Designing a minibinder against a DSBA-like thioredoxin domain

This site on a DSBA-like thioredoxin domain-containing protein poses a problem of mixed chemistry. It is built largely from loops, where prolines and aromatic rings lie among charged side chains and exposed backbone. A binder has to cover the nonpolar surfaces while leaving polar groups with a partner or access to water.

Target sequence: MKNELHVFFDYICPFCLRAHNYLKELMTEYPDVPIVWHPCESHPRPDRYGPHSDLCIQGYFYALDHGVNHMDYHDRMYQAAFKDHVNIEDIDALGDYVSDMVDANDFKQSIRQGTYLKKLAESNKLAFEHSGVWAVPAYRMGDLKLDAVENVGVNKEQIRQILKGESNAAEK

The starting binder, a helical miniprotein of 69 residues: SDEAIRELIKREENRKKHRAEKISEEELAALFEEVLKAPPDLAEAAKQWYAWEQKSEKDLAKKKKELEQ

Here is the predicted structure of the unmutated complex.
């Protein structure tokens, strides 16, 4: 029975973007490993030292409810943050940016109303309280754990090792 | 709120603890230099992220002392 790979990440983290690209390549090598995505906030409010990903993450839960492909949404959010420099803290800017994927007015209204605030809070708790994540990106597969080194991230081989069922914890 | 700040402090302390268990300061510095060799857009984003993390760490340390009296 195959374990699923749980991926903890923040759309504003450049090391998460790099690891996302690694994982896309590795998914072709491990097509039978299910992936469960757990977006979370490295710098939640009231931390004031960067743009906040809270709207992007609420949008992920909207996207799930409306049948949007997970990878398409993740690709779009990373593109918003790092390529097109969308004002991701502006609901209207974010909604317009994804208008080809979703009903933009409904997306904006759902997030403006706070429909996904509880899911955002639960996602943060799952990462930082229940799964023991201390730096993103982070991965869990059964009893195996991989957390990024702060300001370095992870490399492709580390991700391959957890997908193979091999632990990187021996480096402690 | 004070509760939100305490949560941020707790996360920062956990991050520092786990980092220290995993890697020396010399190894961290060497690995960050390798990150800076990435294509320019990733390297610049990594520098910005590092700067934000450093500022957040200092701010939270200050707030922790204020909360402890």
């Amino acid at each position: 029975m195959k374990n699923e790979l749980h991926v903890f990440f923040d759309y504003i983290c450049p090391f998460c973007l790099r690891a996302h690209n690694y994982l896309k390549e590795l998914m072709t090598e491990y097509p039978d490993v299910p992936i469960v995505w757990h977006p979370c906030e490295s710098h939640p409010r009231p931390d004031r030292y960067g743009p906040h990903s809270d709207l992007c993450i609420q949008g992920y839960f909207y996207a799930l409810d409306h049948g949007v492909n997970h990878m398409d949404y993740h690709d779009r959010m990373y593109q918003a943050a790092f390529k097109d420099h969308v004002n991701i803290e502006d609901i209207d800017a974010l909604g317009d940016y994804v208008s080809d994927m979703v009903d933009a007015n409904d997306f904006k209204q759902s997030i403006r109303q706070g429909t996904y605030l509880k899911k955002l809070a639960e996602s943060n708790k799952l990462a930082f309280e229940h799964s023991g994540v201390w730096a993103v990106p982070a991965y869990r597969m059964g009893d195996l754990k991989l957390d990024a080194v702060e300001n370095v991230g992870v490399n492709k081989e580390q991700i391959r090792q957890i997908l193979k069922g091999e632990s990187n914890a021996a480096e402690k | 709120s004070d509760e939100a700040i305490r949560e941020l402090i707790k996360r920062e302390e956990n991050r520092k603890k786990h980092r220290a268990e995993k890697i020396s300061e010399e190894e961290l510095a060497a690995l960050f230099e390798e990150v800076l060799k990435a294509p320019p857009d990733l390297a610049e984003a990594a520098k910005q992220w590092y700067a934000w993390e450093q500022k957040s760490e200092k701010d939270l340390a200050k707030k922790k002392k204020e909360l402890e009296q």

All structures and outcomes here are computed predictions, and none has been measured. Each variant is made from, and compared with, the best design so far, called the working design.

1. For the I5V/L31I variant, the predicted strength of binding persists. In binder helix 1, the shorter Val5 almost loses touch with target Pro46. In helix 2, Ile31 keeps target Val152 and adds Val149 and Gln158. Loss and gain may offset each other, and the starting binder remains the working design.

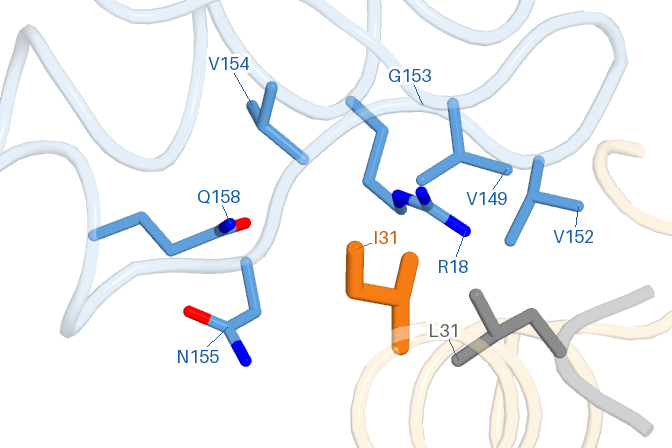
L31I near target Val149, Val152 and Gln158, with the old binder laid onto the new pose; the old side chain is gray, the new one orange and target residues blue. Only one of the repeated predictions is pictured each time, with dashes for its possible hydrogen bonds; some don't hold up in repeat predictions, and the text doesn't count them.

2. Relative to the working design, S56W makes the modelled interaction far weaker. Ser56, in binder helix 3, hydrogen-bonds to target Asp47 and rests against Tyr49. Tryptophan gives up both interactions to lie against target Asp47 and Arg48. This loop seems to need a small polar partner, so serine stays.

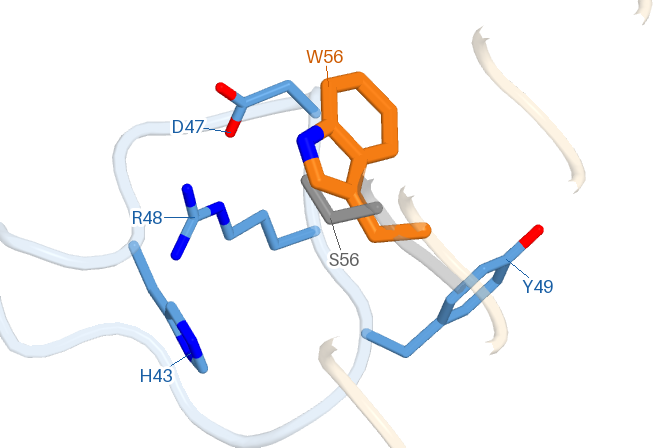
S56W beside target His43, Asp47, Arg48 and Tyr49.

3. The A46W variant is predicted to bind about as tightly as the working design. Ala46 in helix 3 touches only target Phe15, whereas tryptophan also reaches Pro14 and Arg18 and hydrogen-bonds to the Pro14 backbone. Binder Leu42 loses target Arg18, however, so the ring may partly just replace existing contact. The mutation is not kept.

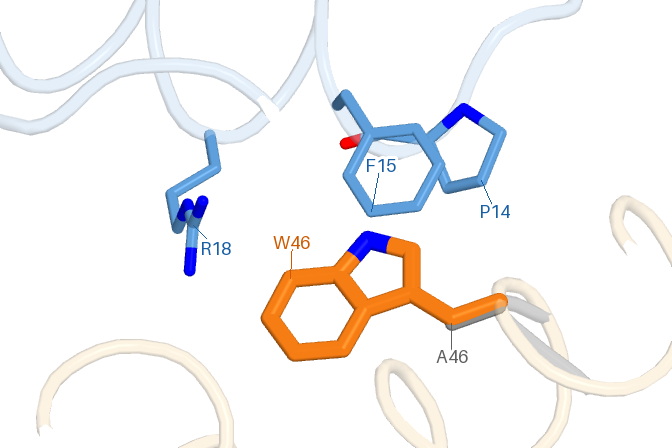
A46W with target Pro14, Phe15 and Arg18.

4. For Y50S/K55E, both in helix 3, the computed strength of binding shrinks. Ser50 touches target Asn151 as tyrosine did, and Glu55 meets target Tyr49 where lysine had no steady partner. Removing the aromatic ring may cost the binder support, but the two effects cannot be separated here. Both mutations are dropped.

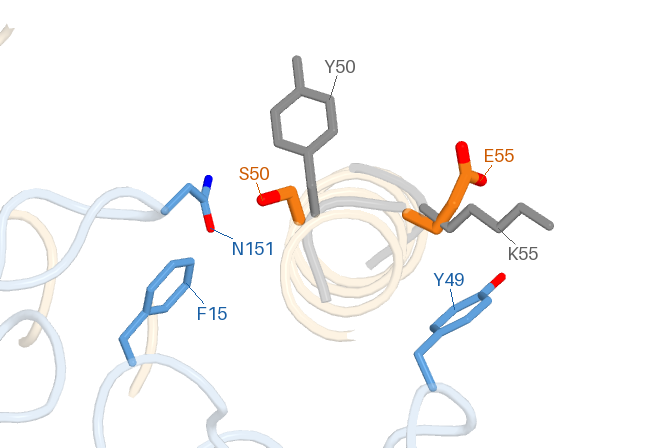
Y50S/K55E with target Phe15, Tyr49 and Asn151.

5. Compared with the working design, H18W makes the predicted interaction weaker. Either ring at this helix 1 position lies against target Trp134, so the contacts do not explain the loss. The binder keeps His18.

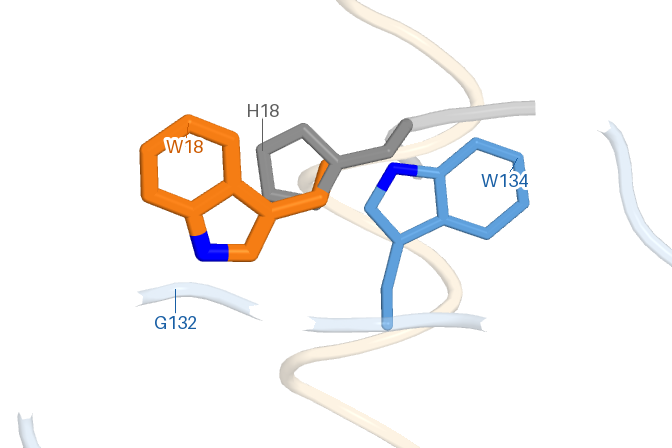
H18W beside target Gly132 and Trp134.

6. The R11G variant is expected to bind far less tightly than the working design. Arg11 in helix 1 hydrogen-bonds to the backbone of target Glu41 and lies against Pro44 and Phe128. With glycine, the binder cannot be placed reliably on the target. Losing this anchor is a likely cause, and glycine may also loosen the helix. Arginine stays.

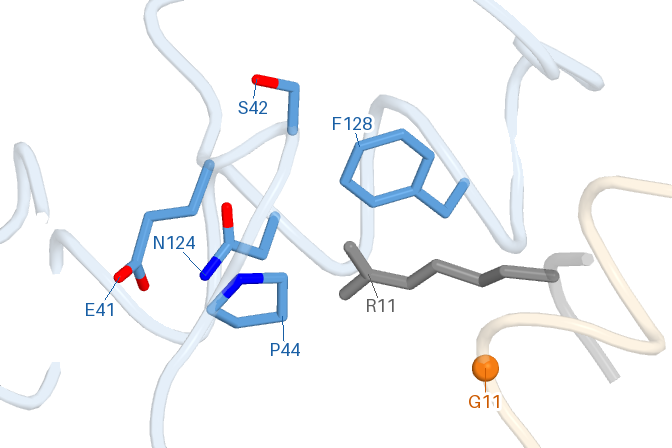
R11G with target Glu41, Pro44 and Phe128.

7. With E7D, the modelled strength of binding holds about level. Glu7 in helix 1 sits near the like charge of target Glu129, while the shorter aspartate makes no lasting contact. That repulsion apparently costs little, and the working design is unchanged.

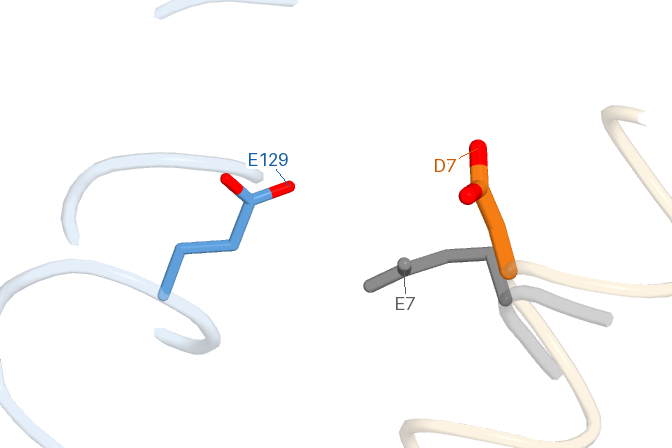
E7D near target Glu129.

8. Relative to the working design, A45T makes the computed interaction weaker. Ala45 in helix 3 fits against target Pro14 and Phe82, but threonine retains only Phe82. Its hydroxyl may be poorly suited to this nonpolar spot, and alanine stays.

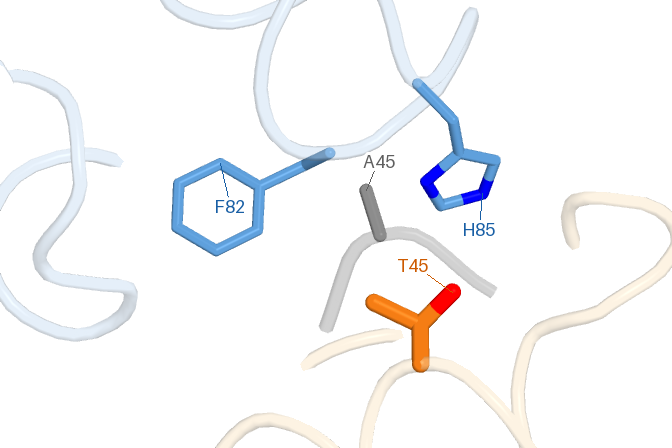
A45T near target Phe82 and His85, with the old binder laid onto the new pose.

9. The L31K variant is predicted to bind more tightly and becomes the working design. Lysine in helix 2 touches target Val152 just as leucine did, and elsewhere binder Asp59 now meets target Arg48. Lysine may suit a partly exposed position, offering a hydrocarbon stem and a water-loving tip, but the local contacts do not explain the gain.

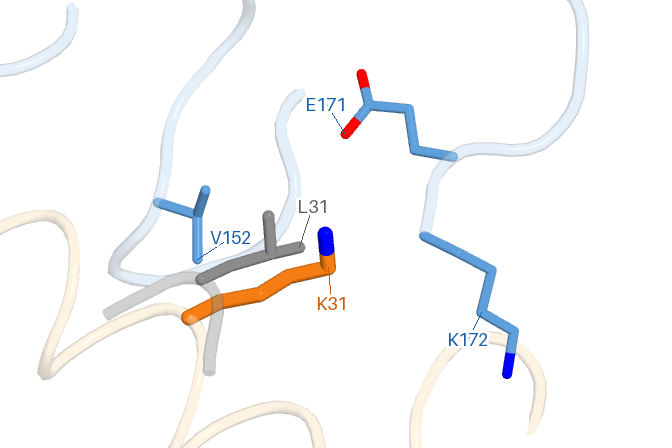
L31K with target Val152, Glu171 and Lys172.

10. For N14L/K55E, the expected strength of binding persists. Asn14 in helix 1 only grazes target Trp134, and leucine finds no steady partner. Binder residue 55 brushes target Arg48 whichever charge it carries. Both positions look peripheral, which hints that Y50S was the costly part of variant 4. Neither mutation is kept.

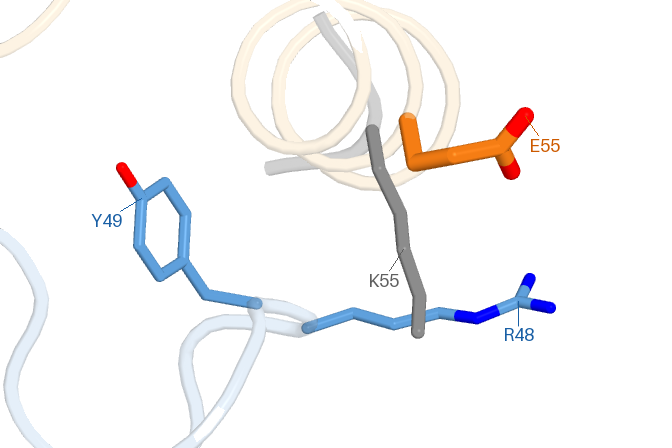
K55E near target Arg48 and Tyr49.

11. Against the working design, L42Y/A45I makes the predicted interaction neither stronger nor weaker. In helix 3, Tyr42 keeps leucine's contacts with target Pro14 and Arg18 and adds a hydrogen bond to the Pro14 backbone. Ile45 holds both target Pro14 and Phe82, suggesting that threonine's trouble was polarity more than branching. The pair is set aside.

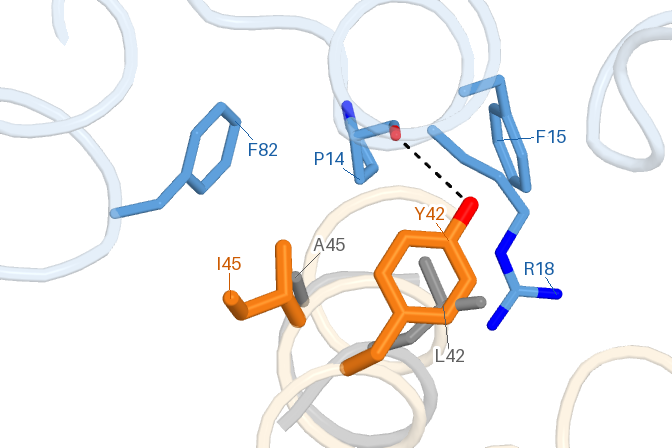
L42Y/A45I with target Pro14, Phe15, Arg18 and Phe82.

12. The D59E variant is modelled to bind about as tightly as the working design. Asp59 in helix 3 rests against target Arg48, which glutamate only skims. The preserved negative charge may be enough here, and aspartate stays.

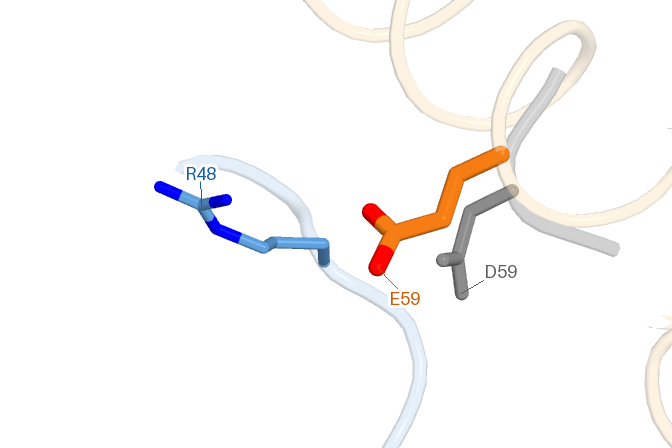
D59E beside target Arg48.

13. For A46M, the computed strength of binding is about unchanged. Methionine extends alanine's contact with target Phe15 to Pro14 and Arg18, while other contacts across the interface come and go. As with tryptophan, extra bulk here brings no advantage, and the binder keeps Ala46.

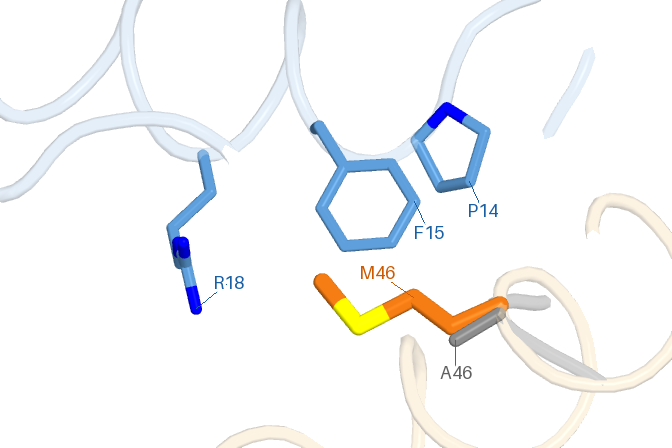
A46M with target Pro14, Phe15 and Arg18.

14. Relative to the working design, K31G/A45Y makes the modelled interaction weaker. Gly31 nearly loses target Val152. Tyr45 keeps target Pro14 and Phe82 and adds hydrogen bonds to His85 and the Phe82 backbone. Glycine may destabilize helix 2, or tyrosine may be too bulky despite its new bonds. Neither is carried forward.

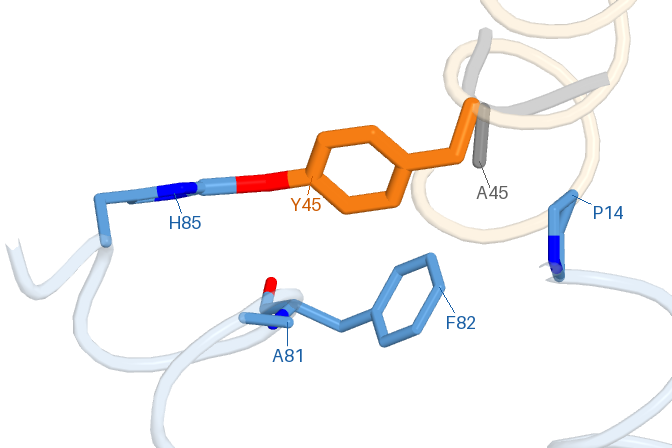
A45Y among target Pro14, Ala81, Phe82 and His85.

15. The E27R/E53R variant is predicted to bind far less tightly, and no dependable binding arrangement emerges. Glu27 in helix 2 has no steady target contact, whereas Glu53 in helix 3 hydrogen-bonds to target His43 and touches Tyr49. E53R is therefore the likelier cause, even though it removes a like charge near target Glu150, but it is not tested alone. Both glutamates stay.

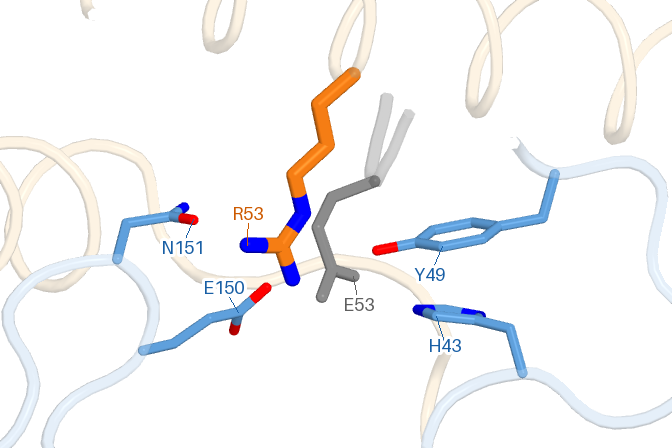
E53R near target His43, Tyr49, Glu150 and Asn151, with the variant laid onto the earlier design's pose.

16. For W49H/Y50F, the predicted strength of binding grows. Binder Trp49 in helix 3 spreads across target Ile12, Cys13, Pro14, Phe15, Ser42 and Tyr49. Histidine keeps only Pro14, Phe15 and Tyr49, but hydrogen-bonds to that tyrosine. Binder residue 50 grazes target Asn151 before and after, and binder Asp59 gains a salt bridge to target Arg48. A smaller polar ring may let the helix settle better, though neither mutation can be credited alone. Both enter the working design.

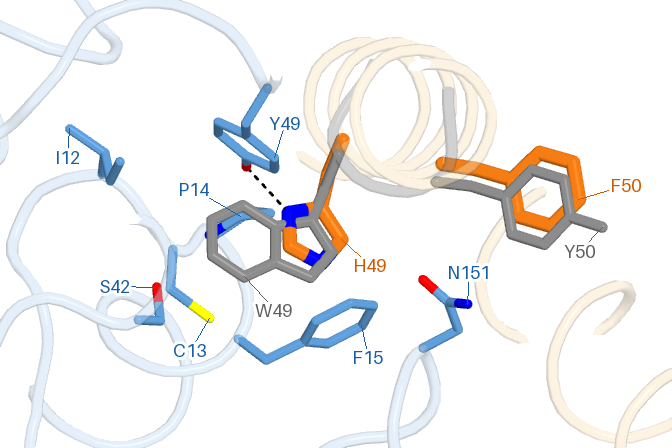
W49H/Y50F with target Ile12, Cys13, Pro14, Phe15, Ser42, Tyr49 and Asn151.

17. Compared with the working design, P39N makes the computed interaction stronger. Pro39, in the binder loop between helices 2 and 3, has no steady target contact, and asparagine only brushes target Arg18 and Tyr22. Nearby, binder Val35 shifts from target Phe15 to Val152, and binder Leu42 picks up Phe15. The benefit may be indirect, with a freer loop letting the helices adjust. Asn39 is carried forward.

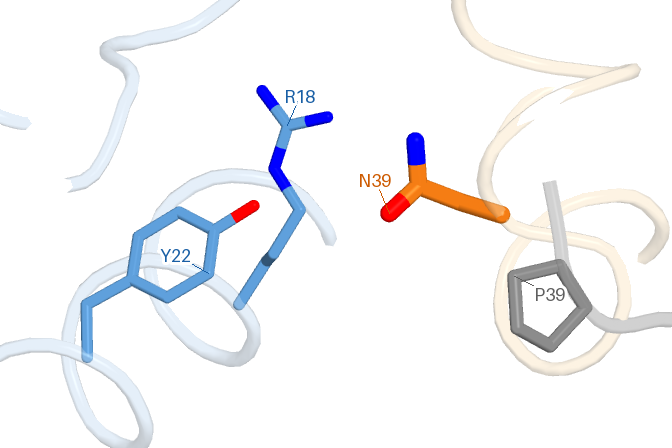
P39N near target Arg18 and Tyr22, with the old binder laid onto the new pose.

18. The F32M/H49W variant is expected to bind less tightly than the working design. Met32 in helix 2 touches target Asn151 as phenylalanine did. Binder Trp49 regains its broad footprint but gives up the hydrogen bond to target Tyr49, and binder Glu53 loses one to target Asn151. This fits a preference for histidine, although F32M may share the blame. Neither mutation is kept.

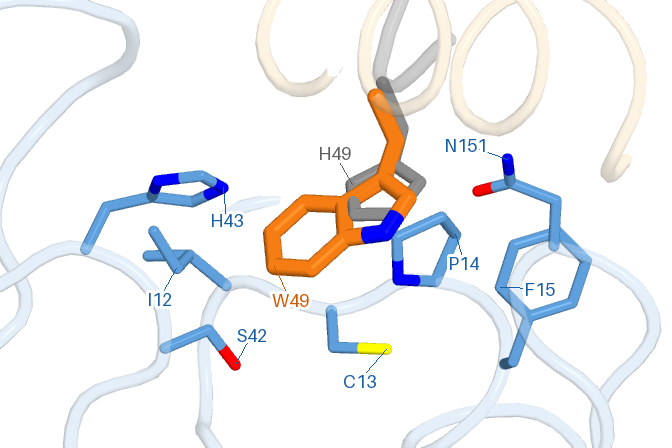
H49W with target Ile12, Cys13, Pro14, Phe15, Ser42, His43 and Asn151.

The best design overall is variant 17, which carries L31K/P39N/W49H/Y50F. It is predicted to bind far better than the start, and its interface is modelled with confidence.

Final sequence: SDEAIRELIKREENRKKHRAEKISEEELAAKFEEVLKANPDLAEAAKQHFAWEQKSEKDLAKKKKELEQ

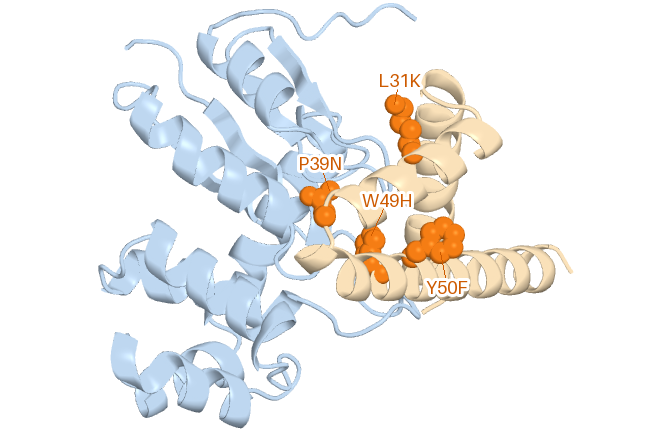
The whole final complex, with the target pale blue, the binder pale orange and side chains that differ from the start as orange spheres.

For this target, the predictions favor precisely placed polar groups within a nonpolar framework. They call for arginine at binder position 11, reaching the backbone of target Glu41, and a small hydrogen-bonding residue at 56, facing target Asp47. With less certainty, because the evidence comes from paired mutations, they favor glutamate at binder position 53, histidine at 49 and an aromatic ring at 50. Binder Leu8, Leu42, Ala45 and Trp52 provide nonpolar packing, while binder Arg15 and Arg19 pair with target Glu150, and binder Asp59 with target Arg48. At the binder's margins, the predictions prefer Lys31 to leucine and Asn39 to proline.

They disfavor glycine at binder position 11, tryptophan at 18 or 56, threonine at 45 and probably a positive charge at 53. Larger side chains at 46 are tolerated but unrewarded, so added contact alone is a poor guide to predicted binding at this site.